# A nanobody against Elongin-B

Elongin-B is a ubiquitin-like protein that partners with Elongin-C in cullin-based ubiquitin ligases. The site addressed here is an exposed strand edge beside a helix with a hydrophobic face.

Target sequence: MTQSYQDVFLMIRRHKTTIFTDAKESSTVFELKRIVEGILKRPPDEQRLYKDKQLLDEDGKTLGECGFTSQTARPQAPATVVLDLYS

Starting nanobody: QVQLVESGGGLVQPGGSLRLSCAASGSTYPMDEMGWYRQAPGEQRESVASMDSGGYTKYADSVKGRFTISRDNAKNTVALQMNSLKPEDTAVYYCHAERRIGSIWIAYWGQGTQVTVSS

Co-folded model of the target and the binder:
Amino acid sequence: MTQSYQDVFLMIRRHKTTIFTDAKESSTVFELKRIVEGILKRPPDEQRLYKDKQLLDEDGKTLGECGFTSQTARPQAPATVVLDLYS
Amino acid sequence: QVQLVESGGGLVQPGGSLRLSCAASGSTYPMDEMGWYRQAPGEQRESVASMDSGGYTKYADSVKGRFTISRDNAKNTVALQMNSLKPEDTAVYYCHAERRIGSIWIAYWGQGTQVTVSS
């Protein structure tokens, strides 16, 4: 058994920057914001993340609870997360 | 935040030359790959040339022998020397850069610079 059904592959897009990363379905929205923080140096409270134009407004929800699945967020076709940054 | 700033586009006659330049401003680290893409009206964006941090280059078949990519890793800059230009080279040219951090990778795009080859 070489396949993990708990991994989701994400494309986090803002302006002319795209971050490609994997995560667990059990990872939280907050944990995803921490990854973004490490790269863009903006804290989670300045970040808004969107799936399909819907704000992911509960930092404690898992990516799976937000609708990201290993079947739809694949390495060759990652799911899109739109990032907005504000002060 | 990292921004790619392009320069050097313009209008040139067939057989002429142009040199495109791009700098990755705001970066405190060298890019793992830098290069150029182009897109003509109604066409898909295509890779033109790229160079990794070790100096390995790739070129589209249509530009081999005419275009030369170079980098300055310390300044995070990339340049494209375009010689023997043809009308089919007319396109918007985009600087592209990639950074890898473990299993994460980040792609950056410039705003594009127009290259027009016509009499």

Residues are numbered sequentially along each chain, not by an antibody scheme. All structures and binding effects are model predictions, and experiments might show otherwise.

The nanobody starts with its CDR3 loop lying along the target strand. The backbones of binder W105, A107 and framework residue W109 hydrogen-bond to those of target F20, T18 and K16, respectively. Binder I104 packs on target T21 and I39, I106 on I19 and I39, and Y108 on T17. Mutations below always refer to the binder.

## The strand pairing and its flanks

A107E is predicted to bind more tightly than the start. The CDR3 backbone hydrogen bond to target T18 persists, while binder I104 loses its packing on target T21. The glutamate gains no contact that would explain the improvement. E107 is carried forward in the best design so far.

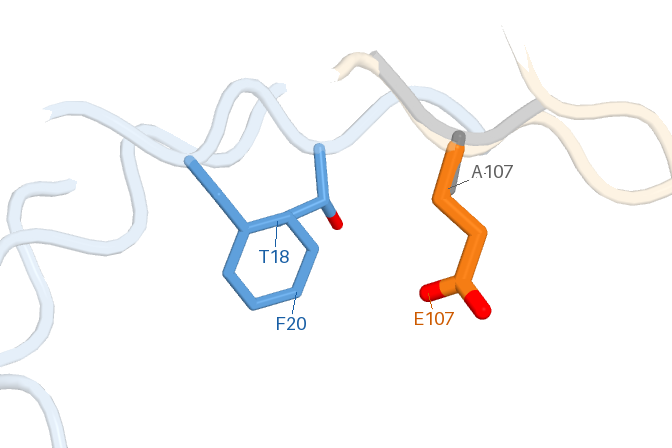
A107E near target T18 and F20, with the old side chain gray, the new one orange and target residues blue. In every panel, a dashed line is a polar contact in that particular model; only those that persist from model to model count as bonds in the text.

With E107N, predicted affinity decreases sharply. The model finds no reliable pose for the complex. Asparagine is less suited to strands than glutamate, which might unsettle the pairing with target T18. E107 stays.

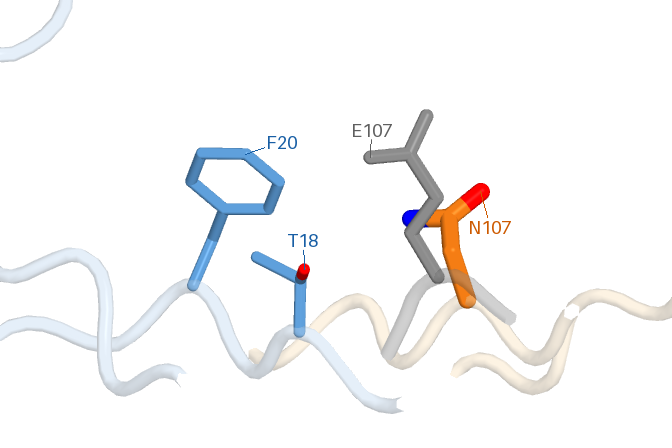
E107N near target T18 and F20.

Y56R+S103R+Y108S leaves predicted affinity about unchanged. In CDR3, R103 forms a salt bridge with target D22, which serine only grazed, and S108 hydrogen-bonds to target T17 where tyrosine packed. CDR2 position 56 has no lasting contact either way, and binder W109 stops packing on target K16. Gains and losses may cancel, and the mutant is set aside.

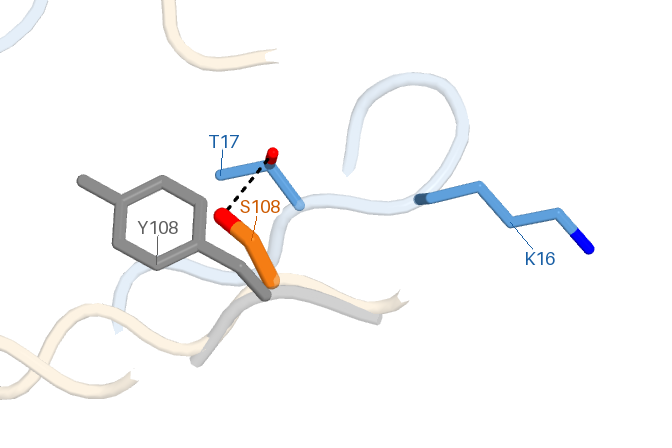
Y108S near target K16 and T17.

I104F+W105D is predicted to bind far more weakly. No dependable pose remains. Previously I104 rested on target I39 and W105 on target F20, so a bulky ring may crowd the helix, or aspartate may suit a hydrophobic strand contact poorly. Neither mutation is kept.

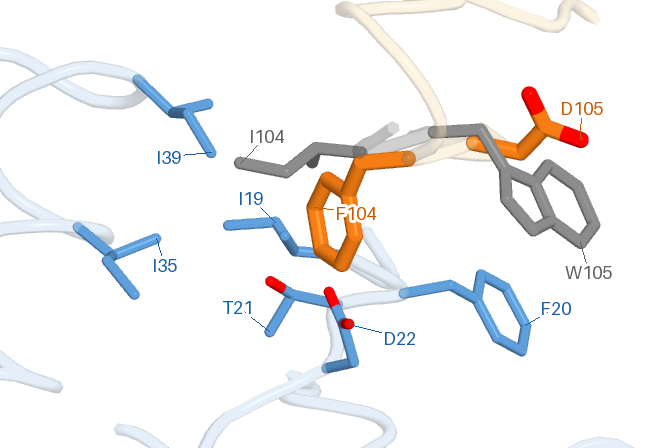
I104F+W105D laid onto the earlier design's pose, with target I19, F20, T21, D22, I35 and I39.

W105F is predicted to be harmless, though no improvement. Phenylalanine keeps both the backbone hydrogen bond and the packing with target F20, suggesting that tryptophan's larger ring is dispensable. W105 remains for now.

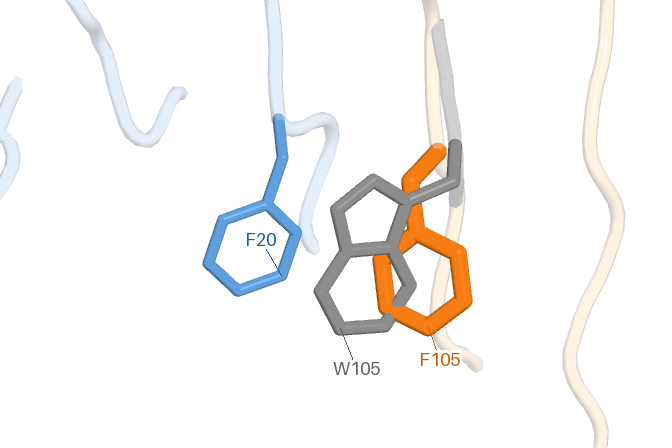
W105F beside target F20.

S103G is predicted to be harmful. Serine lightly brushes target F20 and D22, whereas glycine brushes only F20. So little contact is lost that added loop flexibility may be the better explanation. The serine is retained.

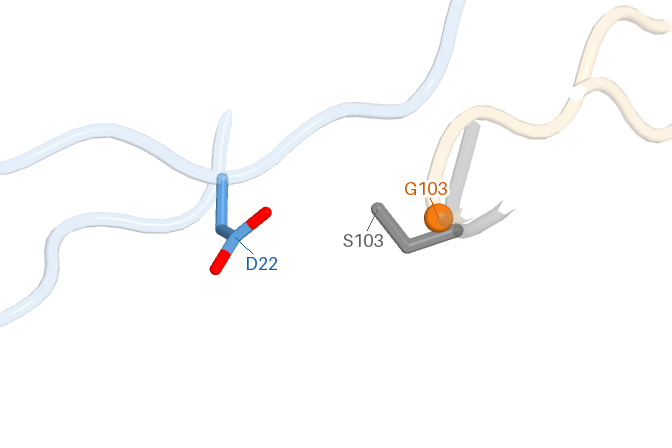
S103G near target D22.

## CDR2 and the CDR3 loop

For K58E, predicted affinity decreases steeply. Neither lysine nor glutamate at this CDR2 position holds a contact with the target. Binder W109 loses its packing on target K16, but that hardly explains so large an effect from a distant charge reversal. K58 stays.

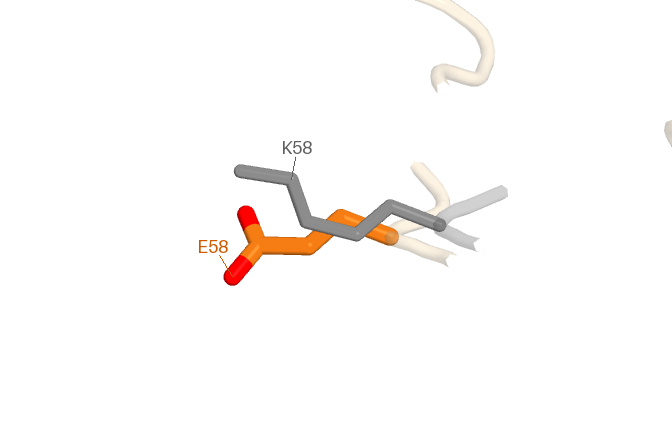
K58E, with no target residue close enough to be drawn.

E98L+S103R is predicted to bind more tightly. Arginine again replaces serine's glancing contacts with a salt bridge to the acidic target D22, while CDR3 position 98 stays clear of the target. The salt bridge is a plausible contributor, but it also appeared in a mutant with no net gain, and neither mutation is tested alone. Both join the best design so far.

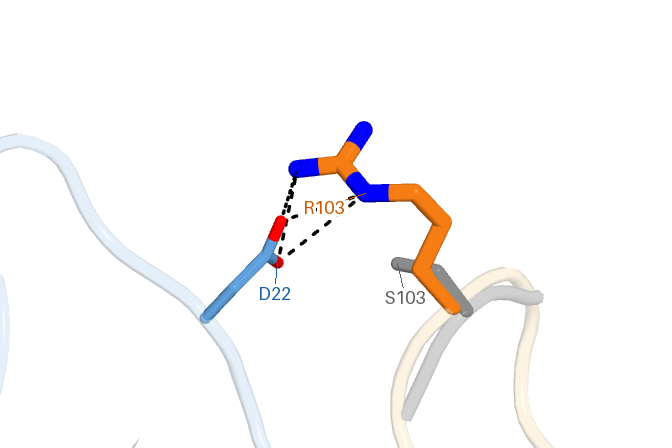
S103R near target D22.

R103K+I106L+Y108F is predicted to bind more weakly. Lysine keeps the positive charge but only skims target F20 and D22, losing the salt bridge. L106 still packs on target I19 and I39, and F108 on T17, while binder W109 slips off K16. Arginine's longer reach may matter, although the other mutations could share the cost. The mutant is dropped.

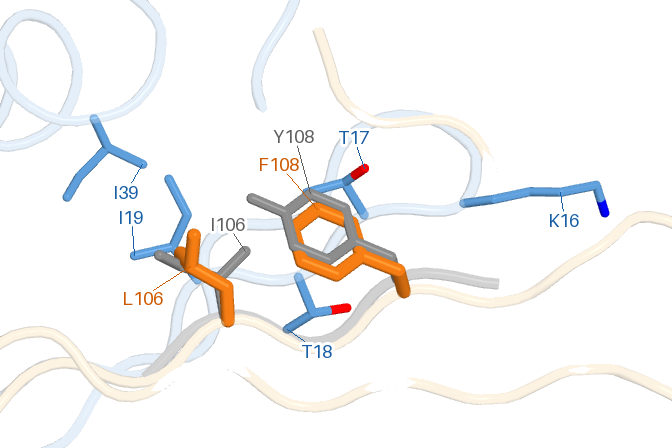
I106L+Y108F with target K16, T17, T18, I19 and I39.

W105F, now in the design carrying L98 and R103, again makes little difference to predicted affinity. The smaller ring preserves the packing and backbone hydrogen bond with target F20. It is not adopted on its own.

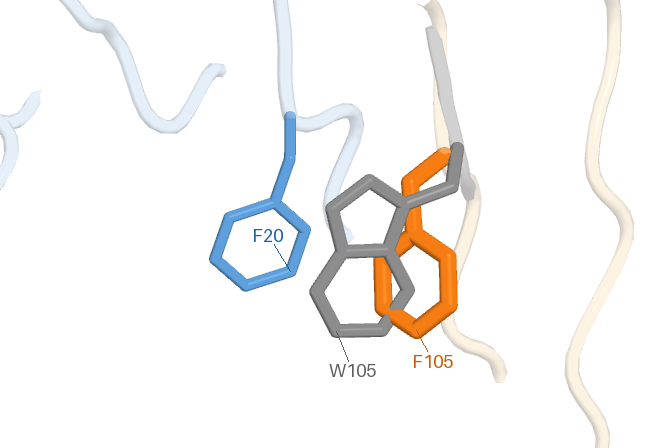
W105F next to target F20.

I101V is predicted to be neutral. At this CDR3 position, isoleucine makes only marginal contact with target I39, while valine packs against it. Both are branched and hydrophobic, and the closer contact brings no evident benefit, so I101 remains.

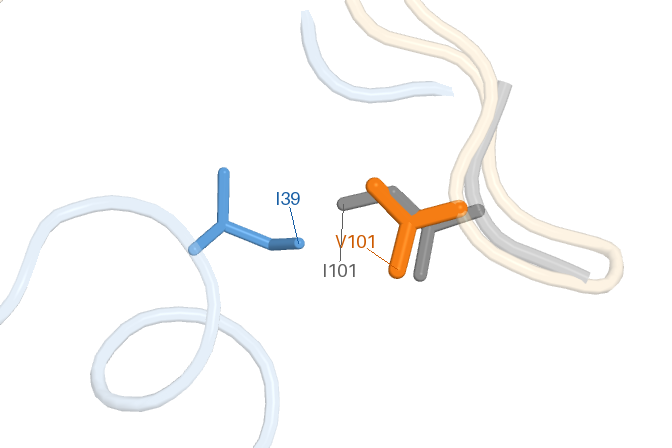
I101V near target I39.

Predicted affinity increases with R99S+W105F+Y108S. F105 holds the contacts with target F20, S108 trades packing on target T17 for a hydrogen bond, and CDR3 position 99 touches the target neither before nor after. The interface also spreads: binder Q1 packs on target R14, and CDR1 residue T28 hydrogen-bonds to the backbone of target I39 and packs on K41.

Since W105F alone was neutral, the smaller side chains at 99 and 108 may let the nanobody settle closer, though their roles cannot be separated. This mutant becomes the best design so far.

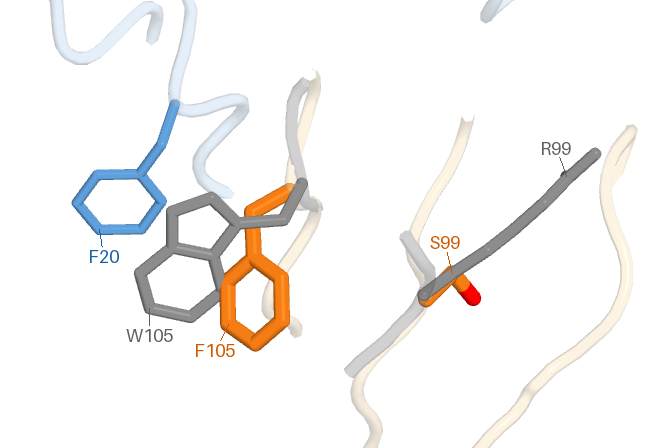
W105F+R99S with target F20.

## The helix face and the neighboring strand

I104L+F105A is predicted to be harmful. Leucine adds target T21 and I35 to isoleucine's contact with I39, and alanine still pairs with and packs on target F20. Touching more residues need not mean fitting better: leucine may sit awkwardly, or alanine may cover too little of F20. Both are discarded.

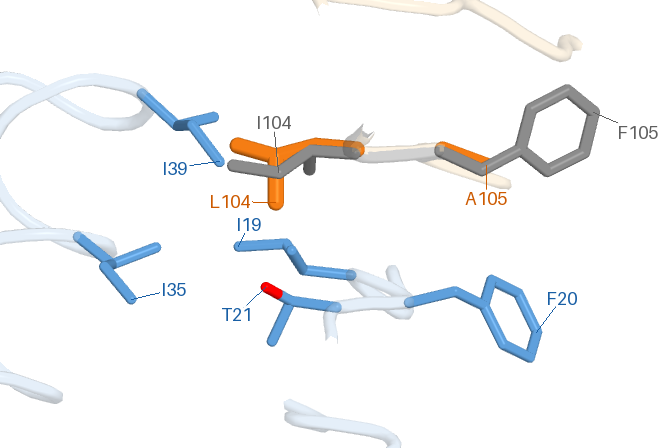
I104L+F105A with target I19, F20, T21, I35 and I39.

I101A+F105M+I106T is predicted to bind much more weakly. The model can no longer place the nanobody with confidence. Threonine brings a hydroxyl to where I106 met the hydrophobic target I19 and I39, a plausible cause, but the residues near I39 and F20 change too. The best design so far stands.

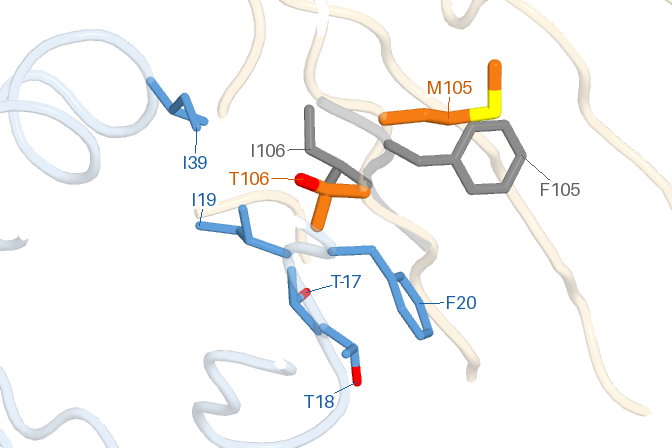
F105M+I106T laid onto the earlier design's pose, with target T17, T18, I19, F20 and I39.

F105T has essentially no effect on predicted affinity. Threonine keeps the backbone hydrogen bond and the packing with target F20. An aromatic ring thus appears unnecessary, perhaps because a side chain that suits a strand is enough. F105 is retained.

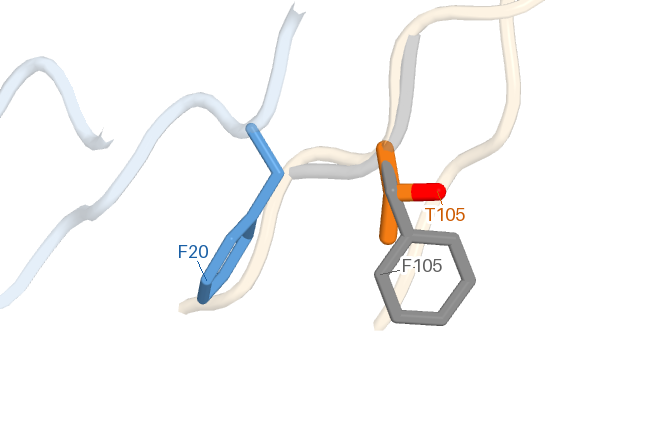
F105T beside target F20.

Y29S+R103Q+F105Y is predicted to be very harmful. In CDR1, serine gives up the packing of Y29 on target I39, and neutral Q103 cannot form the salt bridge with D22. Y105 keeps the F20 contacts, but binder Q1 loses target R14, and T28 loses I39 and K41. Weakening both the helix contact and the charge pair probably accounts for the drop. None is kept.

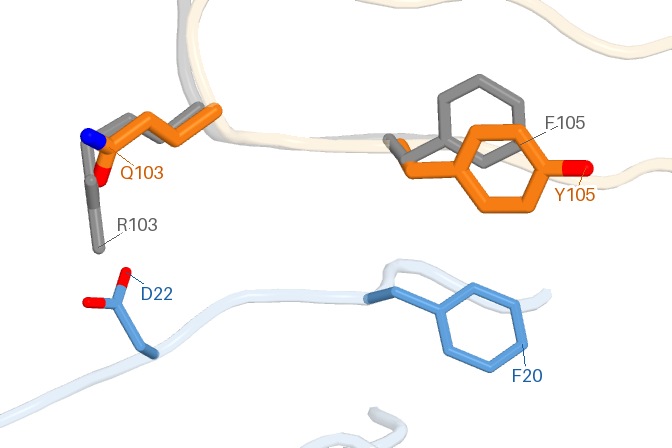
F105Y+R103Q with target F20 and D22.

With I104V+F105W+S108Y, predicted affinity decreases. The shorter valine packs on target T21 instead of I39, W105 maintains the F20 contacts, and Y108 exchanges the hydrogen bond to T17 for packing. The outlying contacts of binder Q1 and T28 disappear again. This fits the idea that a small residue at 108 permits the wider interface, though valine may also be responsible. The mutant is set aside.

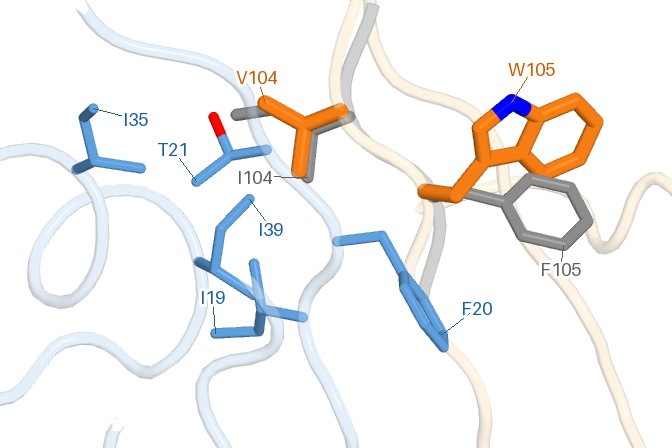
I104V+F105W with target I19, F20, T21, I35 and I39.

I101D+I106V is predicted to bind far more weakly. Aspartate loses isoleucine's faint contact with target I39, while V106 still packs on I19 and I39. These small changes do not explain the size of the loss; a charge near the hydrophobic helix face or looser packing by valine could contribute. Both isoleucines stay.

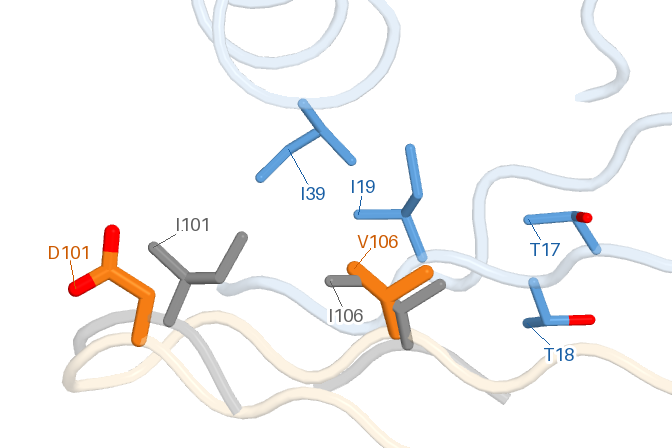
I106V+I101D with target T17, T18, I19 and I39.

Y29F+I104L+I106V brings a large decrease in predicted affinity. F29 still packs on target I39, and L104 again spreads onto T21 and I35, but V106 keeps only I39 and loses I19. Binder Q1 leaves target R14, and T28 loses its hydrogen bond to I39. Individually conservative mutations seem to add up to a poorer fit, and none is carried forward.

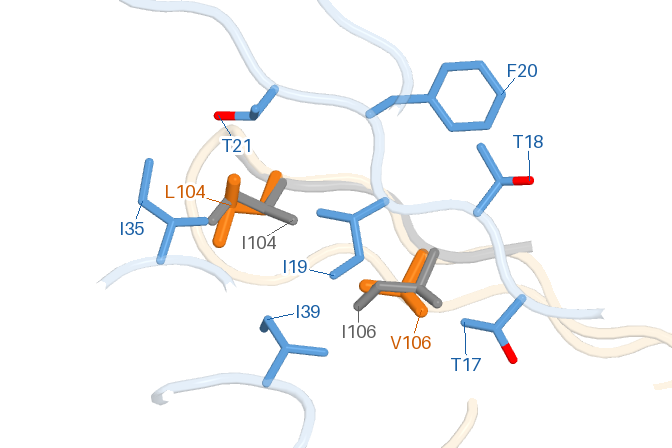
I104L+I106V with target T17, T18, I19, F20, T21, I35 and I39.

## The whole interface

The best design overall carries E98L+R99S+S103R+W105F+A107E+Y108S. It is predicted to bind much more tightly than the start, with a confidently modelled interface.

Final nanobody: QVQLVESGGGLVQPGGSLRLSCAASGSTYPMDEMGWYRQAPGEQRESVASMDSGGYTKYADSVKGRFTISRDNAKNTVALQMNSLKPEDTAVYYCHALSRIGRIFIESWGQGTQVTVSS

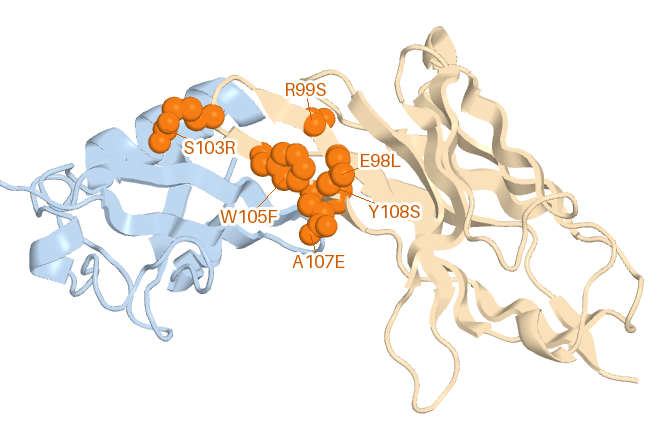
The final complex, with the target pale blue, the binder pale orange and side chains that differ from the start as orange spheres.

The predictions favor a binder that extends the target's sheet, with the backbones of binder positions 105, 107 and 109 paired to target F20, T18 and K16. Position 105 accepts tryptophan, phenylalanine or threonine. Position 107 does best with glutamate among the residues tried, for reasons the contacts leave open.

At the ends of this pairing, the favored design uses polar side chains: R103 for a salt bridge with target D22 and a small S108 for a hydrogen bond to T17. Neither is shown to help alone. Nearby, framework Q1 hydrogen-bonds to target R14 and T17, and Q111 packs on K16.

Target I19 and I39 call for hydrophobic cover. Binder I106 spans both, I104 and Y29 add to the packing on I39, and T28 hydrogen-bonds to its backbone. Every mutant that replaces I104 or I106 is predicted to bind more weakly, although each also carries other mutations.

The predictions argue against asparagine at 107, glycine at 103 and glutamate at 58, even though that position lies away from the target. More tentatively, they disfavor aspartate at 101 or 105 and the loss of a ring at 29.